User: The target is a bacterial transcriptional regulator: MKLKYVRESEVLKALAHPVRLQMVEIITSLREDECSVSTIQKKLGMPQSTVSQHLQILRNKGIIEGNKRKAAICYRVKDRYAKEILRMLTGS
The starting minibinder is: SRRERLQQRGDDAMERAAEILEKGSVSEEDLRKVRSLLGTAARAFRALKRGEEDRALAELDAQ

Predicted complex (target, then binder):
């Protein structure tokens, strides 16, 4: 028997963390000219190592993706379920 | 603190919803429970954003 909702479960578990949920909210709100790690770090107010660790987790799970833009990586939310869950949770 | 408790209530609801979805067989009743748990998380997280922790905890504790 194959589990039917593995992806949804993985996304919920990833977002059931205060730093990662806020991080996804921040990334969703950023314009293309604001999408860098340094902007995310400033808005979170956390050490670079902590921010990088959580970004890596979200990237490895396919929730966000990073694309090179000039000298920086631009992050955006990729996963459809993550977008829908965030919208439901924040009311936006 | 009240904020920490409310954050934990929201995080726990999210994790419980994920656990239901990991079952080998997910019924319509299970999906209704998932939807209810996500509603609980939404109420918790919105209240944290608005600074309404006491009311939200009282409402969640009453259920």
């Amino acid at each position: 028997m194959k589990l039917k909702y593995v992806r949804e479960s993985e996304v919920l578990k990833a977002l059931a963390h205060p730093v990662r949920l806020q991080m996804v909210e921040i990334i969703t709100s950023l314009r293309e000219d604001e999408c860098s790690v340094s902007t995310i770090q400033k808005k979170l107010g956390m050490p670079q190592s902590t921010v990088s660790q959580h970004l890596q987790i979200l990237r490895n799970k396919g929730i966000i993706e990073g694309n090179k833009r000039k000298a920086a990586i631009c992050y955006r939310v990729k996963d459809r379920y993550a977008k829908e869950i965030l919208r439901m949770l924040t009311g936006s | 603190s009240r904020r920490e408790r409310l954050q934990q209530r929201g995080d726990d609801a999210m994790e419980r919803a994920a656990e239901i979805l990991e079952k080998g067989s997910v019924s319509e009743e299970d999906l209704r429970k998932v939807r209810s748990l996500l509603g609980t998380a939404a109420r918790a997280f919105r209240a944290l954003k608005r600074g309404e922790e006491d009311r939200a905890l009282a409402e969640l504790d009453a259920q």

Advisor: All structures and binding effects here are predictions, not measurements, and may be mistaken.

User: The first step is Leu21Lys, in the binder's first helix, where leucine rests against target Leu12. What happens?

Advisor: It ranks lower than the starting design, which stays the incumbent. The binder can no longer be placed reliably, probably because a charge suits this nonpolar contact poorly.

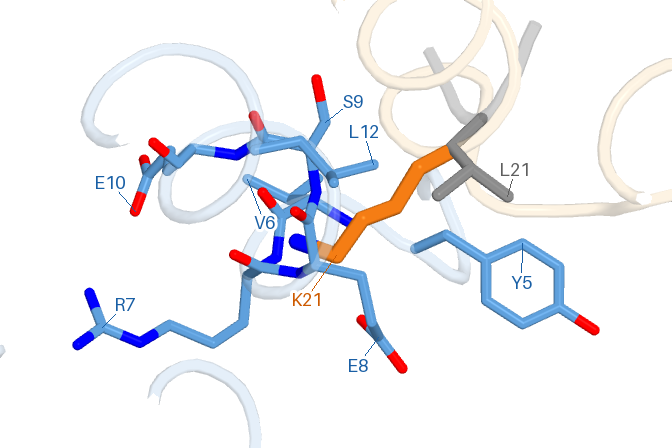
Leu21Lys overlaid on the earlier pose near target Tyr5, Glu8, Ser9 and Leu12, with the old side chain gray, the new one orange and the target blue. Each close-up shows one of several predicted models, with close polar atoms joined by dashes; the text counts only contacts that most of the models share.

User: And Ala18Asp/Lys23Arg/Phe45Leu? Of these, only Phe45, in the second helix, has steady contacts, with target Leu21 and Leu89.

Advisor: This is expected to be a weaker binder. Its placement is uncertain, and no single replacement can be blamed.

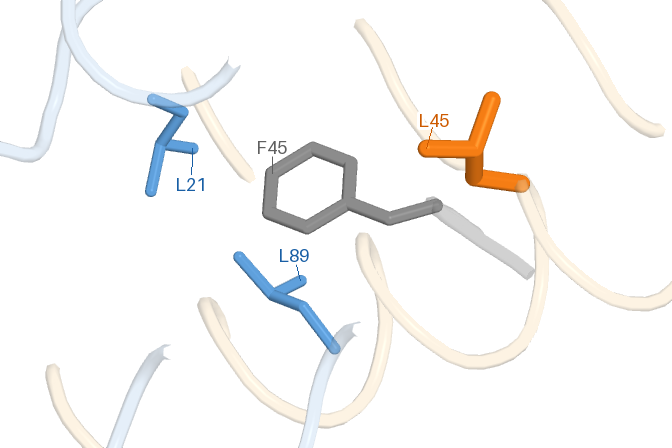
Phe45Leu beside target Leu21 and Leu89.

User: What about Leu21Ile, at the contact with target Leu12?

Advisor: It ranks lower, with no dependable binding geometry. Being nonpolar seems insufficient; isoleucine's branching near the backbone may fit badly.

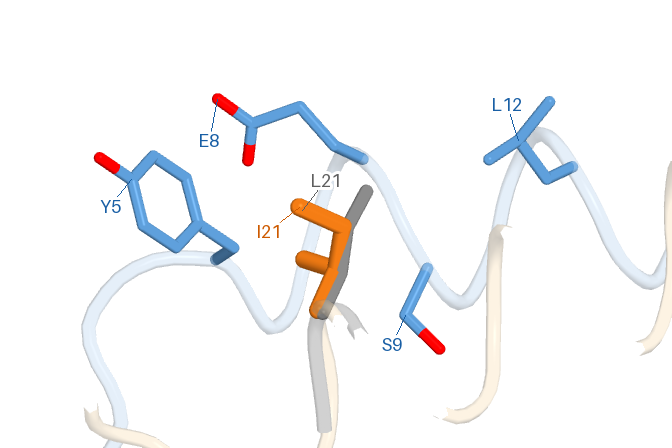
Leu21Ile overlaid on the earlier pose near target Tyr5, Glu8, Ser9 and Leu12.

User: Binder Ala41, in the second helix, grazes target Leu89. How does Ala41Pro do?

Advisor: A weaker binder is expected, and the pose is unresolved. Proline lacks a backbone hydrogen-bond donor and may distort the helix.

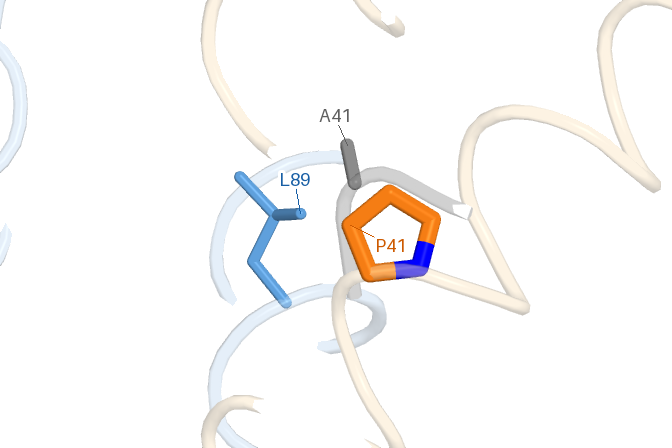
Ala41Pro beside target Leu89.

User: Next is Ala42Asp/Arg46Val/Lys49Val. Ala42 meets target Leu89, Arg46 touches Thr90 and hydrogen-bonds to the Met88 backbone, and Lys49 forms a salt bridge with Glu25.

Advisor: The combination ranks lower and has no reliable pose. Valines cannot make those polar links, and aspartate puts charge by a leucine; any of these could contribute.

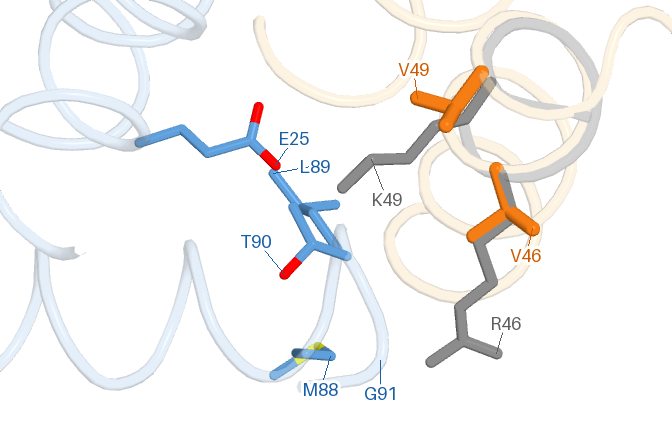
Arg46Val and Lys49Val overlaid on the earlier pose near target Glu25, Met88 and Thr90.

User: What does Ala41Met do to the light contact with target Leu89?

Advisor: It ranks lower too. The placement is doubtful, perhaps because there is no room for a long side chain.

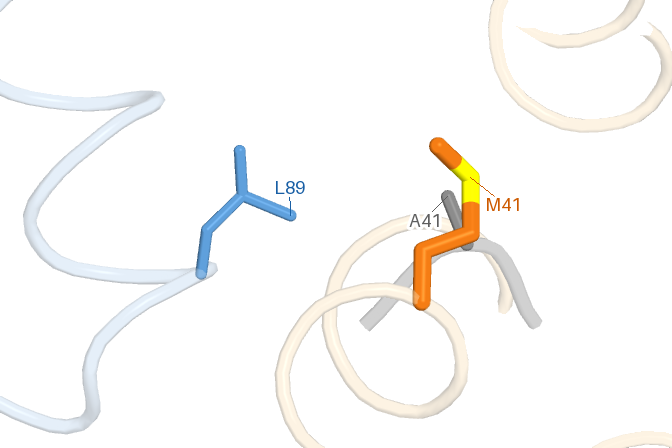
Ala41Met beside target Leu89.

User: How about Gln8Glu/Lys23Arg/Phe45Leu? Gln8 and Lys23 have no steady partners, while Phe45 lies against target Leu21 and Leu89.

Advisor: It ranks about level, so the incumbent stays. Glu8 makes no steady contact, Arg23 brushes target Leu3, and Leu45 keeps only Leu89. The earlier triple shares two of these replacements, which casts suspicion on its Ala18Asp without proving it responsible.

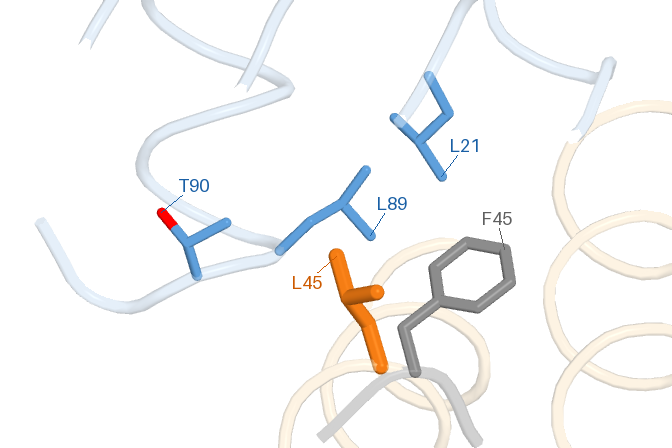
Phe45Leu near target Leu21, Leu89 and Thr90.

User: And Ala41Asp, again at the edge of target Leu89?

Advisor: The expectation is a weaker binder, with no settled pose. Three different replacements suggest this site prefers a small, uncharged, helix-friendly residue.

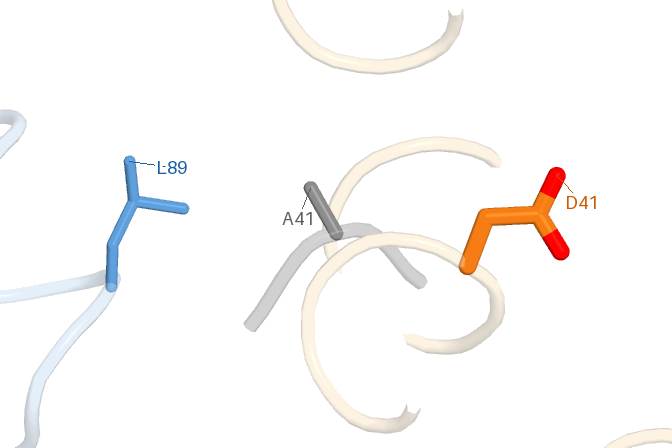
Ala41Asp overlaid on the earlier pose beside target Leu89.

User: What comes of Phe45Met, where the ring contacts target Leu21 and Leu89?

Advisor: It ranks lower, and its position on the target is unclear. Methionine is also hydrophobic, so the contacts offer no clear explanation.

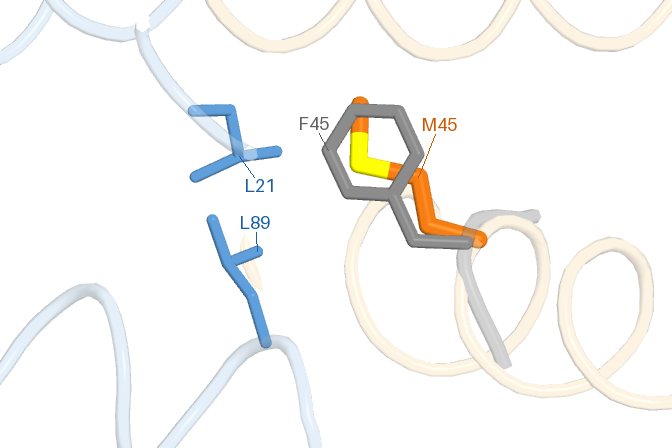
Phe45Met overlaid on the earlier pose beside target Leu21 and Leu89.

User: Binder Gly39, in the second helix, has no steady target contact. What about Gly39Ser?

Advisor: This is expected to be a stronger binder and becomes the incumbent. Serine has no steady contact either. Replacing a flexible glycine may stabilize the helix.

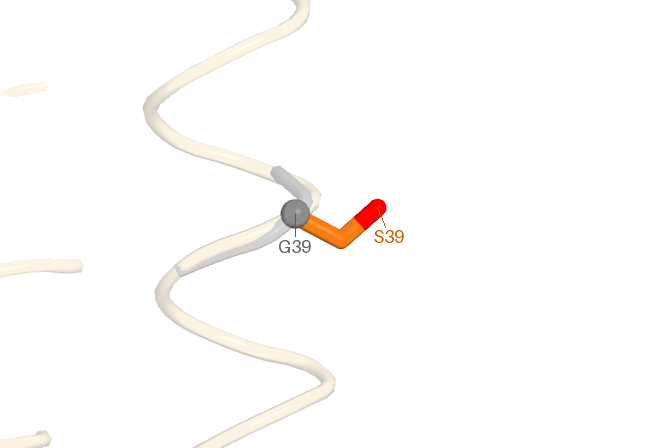
Gly39Ser, with no target residue close enough to show.

User: Now Phe45Arg, at the contact with target Leu21 and Leu89?

Advisor: The ranking is essentially unchanged, and the incumbent stays. Arg45 keeps Leu21 and forms a salt bridge with target Glu25, but loses Leu89, while binder Arg46 loses its hydrogen bond to Met88. Gains and losses may cancel.

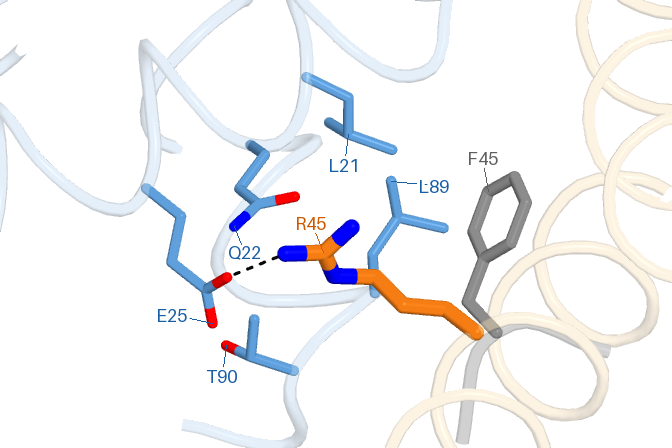
Phe45Arg near target Leu21, Glu25 and Leu89.

User: Binder Asp11, in the first helix, lightly touches target Ala16, His17 and Pro18. How does Asp11Phe fare?

Advisor: It ranks far higher and takes over as incumbent. The ring settles against all of these and target Leu21, probably covering nonpolar surface that aspartate suits poorly. Elsewhere, binder Leu21 gains target Ser9, while binder Glu22 loses Ser9 and Gln7 loses Pro18.

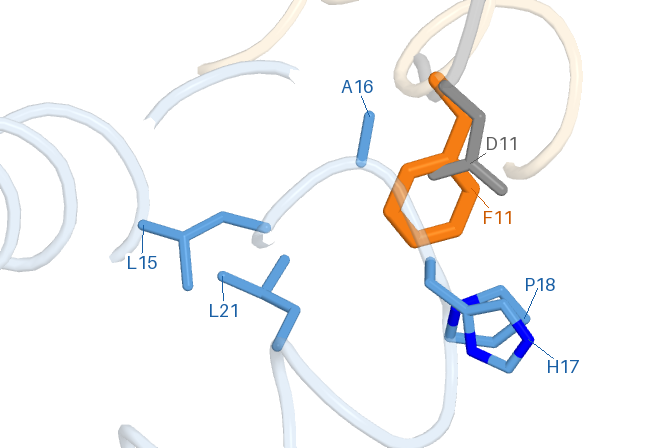
Asp11Phe beside target Ala16, His17, Pro18 and Leu21.

User: And Phe11Trp, where phenylalanine now covers target Ala16, His17, Pro18 and Leu21?

Advisor: A much weaker binder is expected, so Phe11 stays. Tryptophan touches the same residues, and binder Ala42 even gains Met88, so contacts do not explain the drop. The larger ring may fit awkwardly.

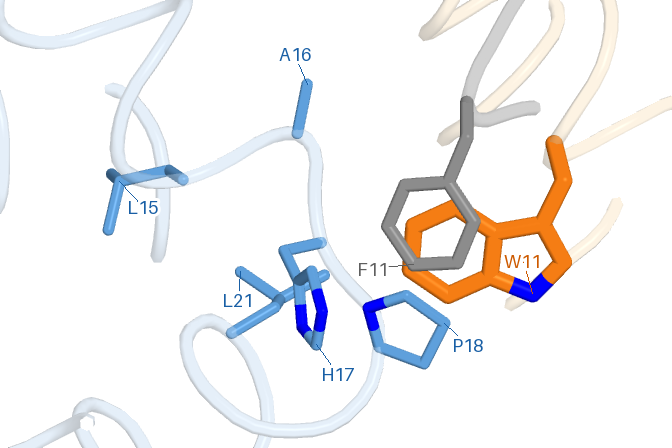
Phe11Trp beside target Ala16, His17, Pro18 and Leu21.

User: What about Phe11Leu/Glu15Arg/Arg46Lys? Phe11 covers that same patch, Glu15 grazes target Ala16, and Arg46 now only brushes Met88 and Gly91.

Advisor: Together they rank higher, and all carry forward into the new incumbent. Leu11 keeps Ala16, His17 and Pro18 but not target Leu21. Arg15 still grazes Ala16, and Lys46 lightly touches Met88 through Gly91. Leucine apparently suffices for the patch, but the gain cannot be assigned to one replacement.

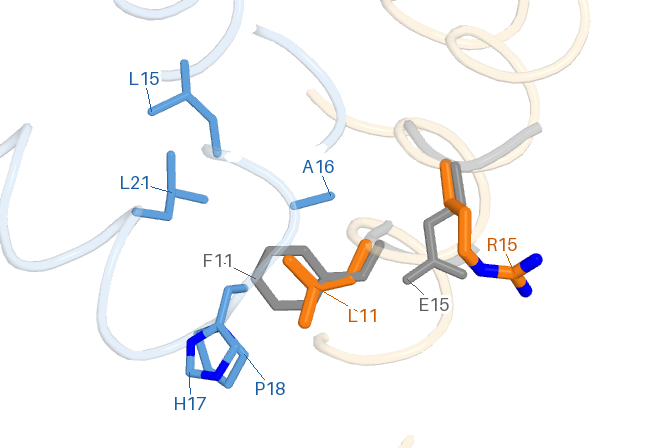
Phe11Leu and Glu15Arg near target Ala16, His17, Pro18 and Leu21.

User: Next, in the second helix, is Leu31Asn/Leu38Phe/Lys46Ala. Leu31 rests on target Tyr5, Leu38 meets Leu12 and Met88, and Lys46 skims Met88 through Gly91.

Advisor: This ranks far lower. Asn31 and Ala46 have no steady contacts, while Phe38 keeps its partners and adds target Ile85. Uncovering Tyr5 or crowding position 38 could be costly, but the effects are not separated.

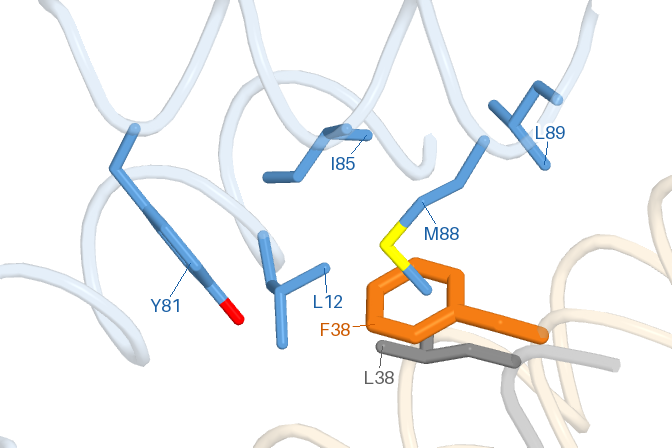
Leu38Phe among target Leu12, Tyr81, Ile85, Met88 and Leu89.

User: Binder Leu21 now lies against target Tyr5, Glu8 and Ser9. What does Leu21Phe do?

Advisor: It ranks about the same, leaving the incumbent in place. Phenylalanine keeps those partners and adds Leu12, and binder Leu38 reaches Ile85. The site seems to accept a ring without rewarding it.

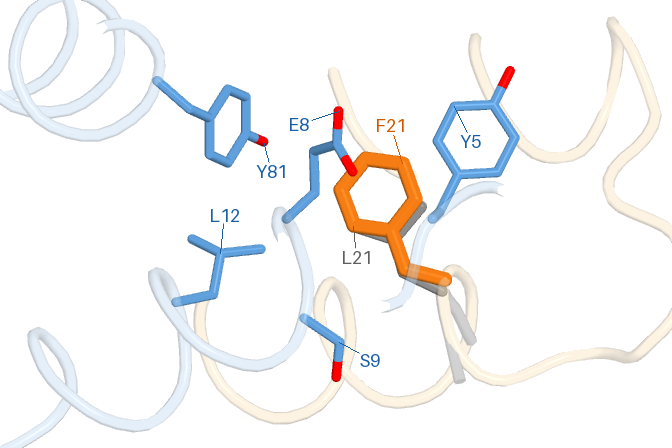
Leu21Phe near target Tyr5, Glu8, Ser9 and Leu12.

User: And Gly24Leu, in the binder's loop, where glycine brushes target Met1, Lys2 and Leu3?

Advisor: Little change in binding is expected, and glycine stays. Leu24 rests against Met1, and binder Glu22 regains Ser9. Contact with a probably mobile chain end may be worth little.

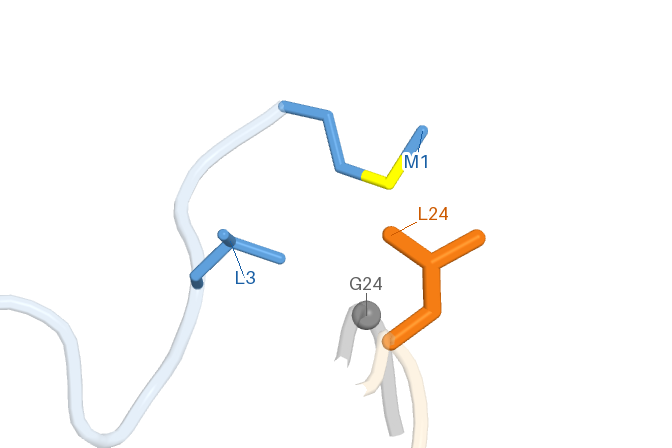
Gly24Leu near target Met1 and Leu3.

User: What about Phe45Tyr, where the ring sits against target Leu21 and Leu89?

Advisor: It ranks level with the incumbent and is not kept. Tyrosine retains both leucines and hydrogen-bonds to target Glu25. Binder Leu38, Ala42 and Lys46 gain contacts, while Met14 loses Leu89. The new hydrogen bond may simply replace bonds to water.

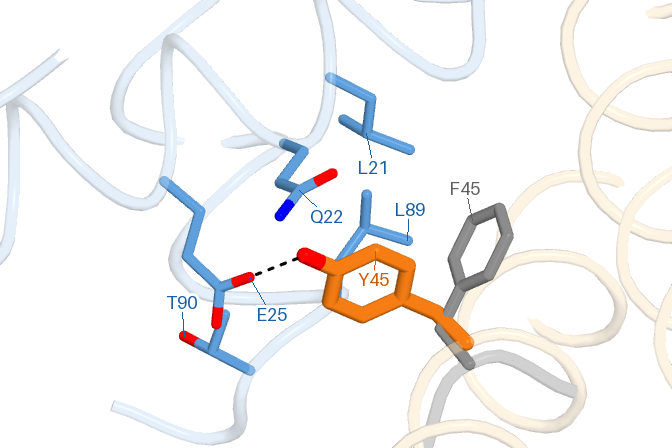
Phe45Tyr near target Leu21, Glu25 and Leu89.

User: Which design is best overall, and what does this target want?

Advisor: The best carries Asp11Leu/Glu15Arg/Gly39Ser/Arg46Lys and ranks far higher than the start, with a confidently predicted interface: SRRERLQQRGLDAMRRAAEILEKGSVSEEDLRKVRSLLSTAARAFKALKRGEEDRALAELDAQ

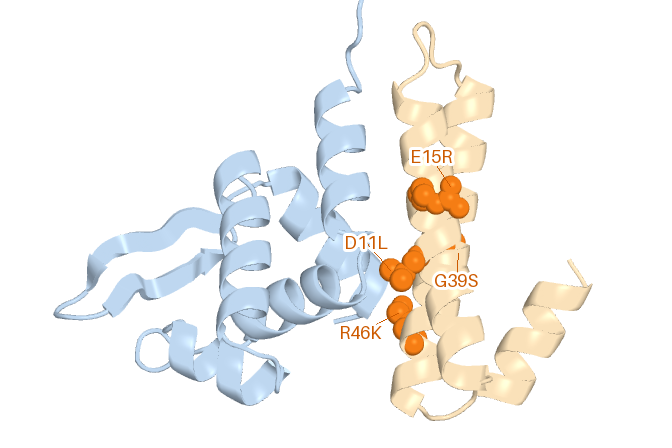
The final complex, with the target pale blue, the binder pale orange and the changed side chains as orange spheres.

The predictions favor a largely nonpolar face. Binder position 11 wants leucine or phenylalanine over target Ala16, His17 and Pro18. Binder Met14, Ala42 and Phe45 gather around target Leu89, Leu38 meets Leu12 and Met88, and Ala18 sits against Leu12 and Lys13. Binder Leu21, Val26 and Leu31 cover target Tyr5. Salt bridges join binder Glu22 to target Lys13 and binder Lys49 to target Glu25.

They also favor alanine at binder position 41 and serine over glycine at 39. Position 21 tolerates phenylalanine, and 45 tolerates tyrosine or arginine, without clear gain. They disfavor aspartate or tryptophan at 11, lysine or isoleucine at 21, methionine at 45, and proline, methionine or aspartate at 41. Extra contacts alone do not reliably raise predicted affinity.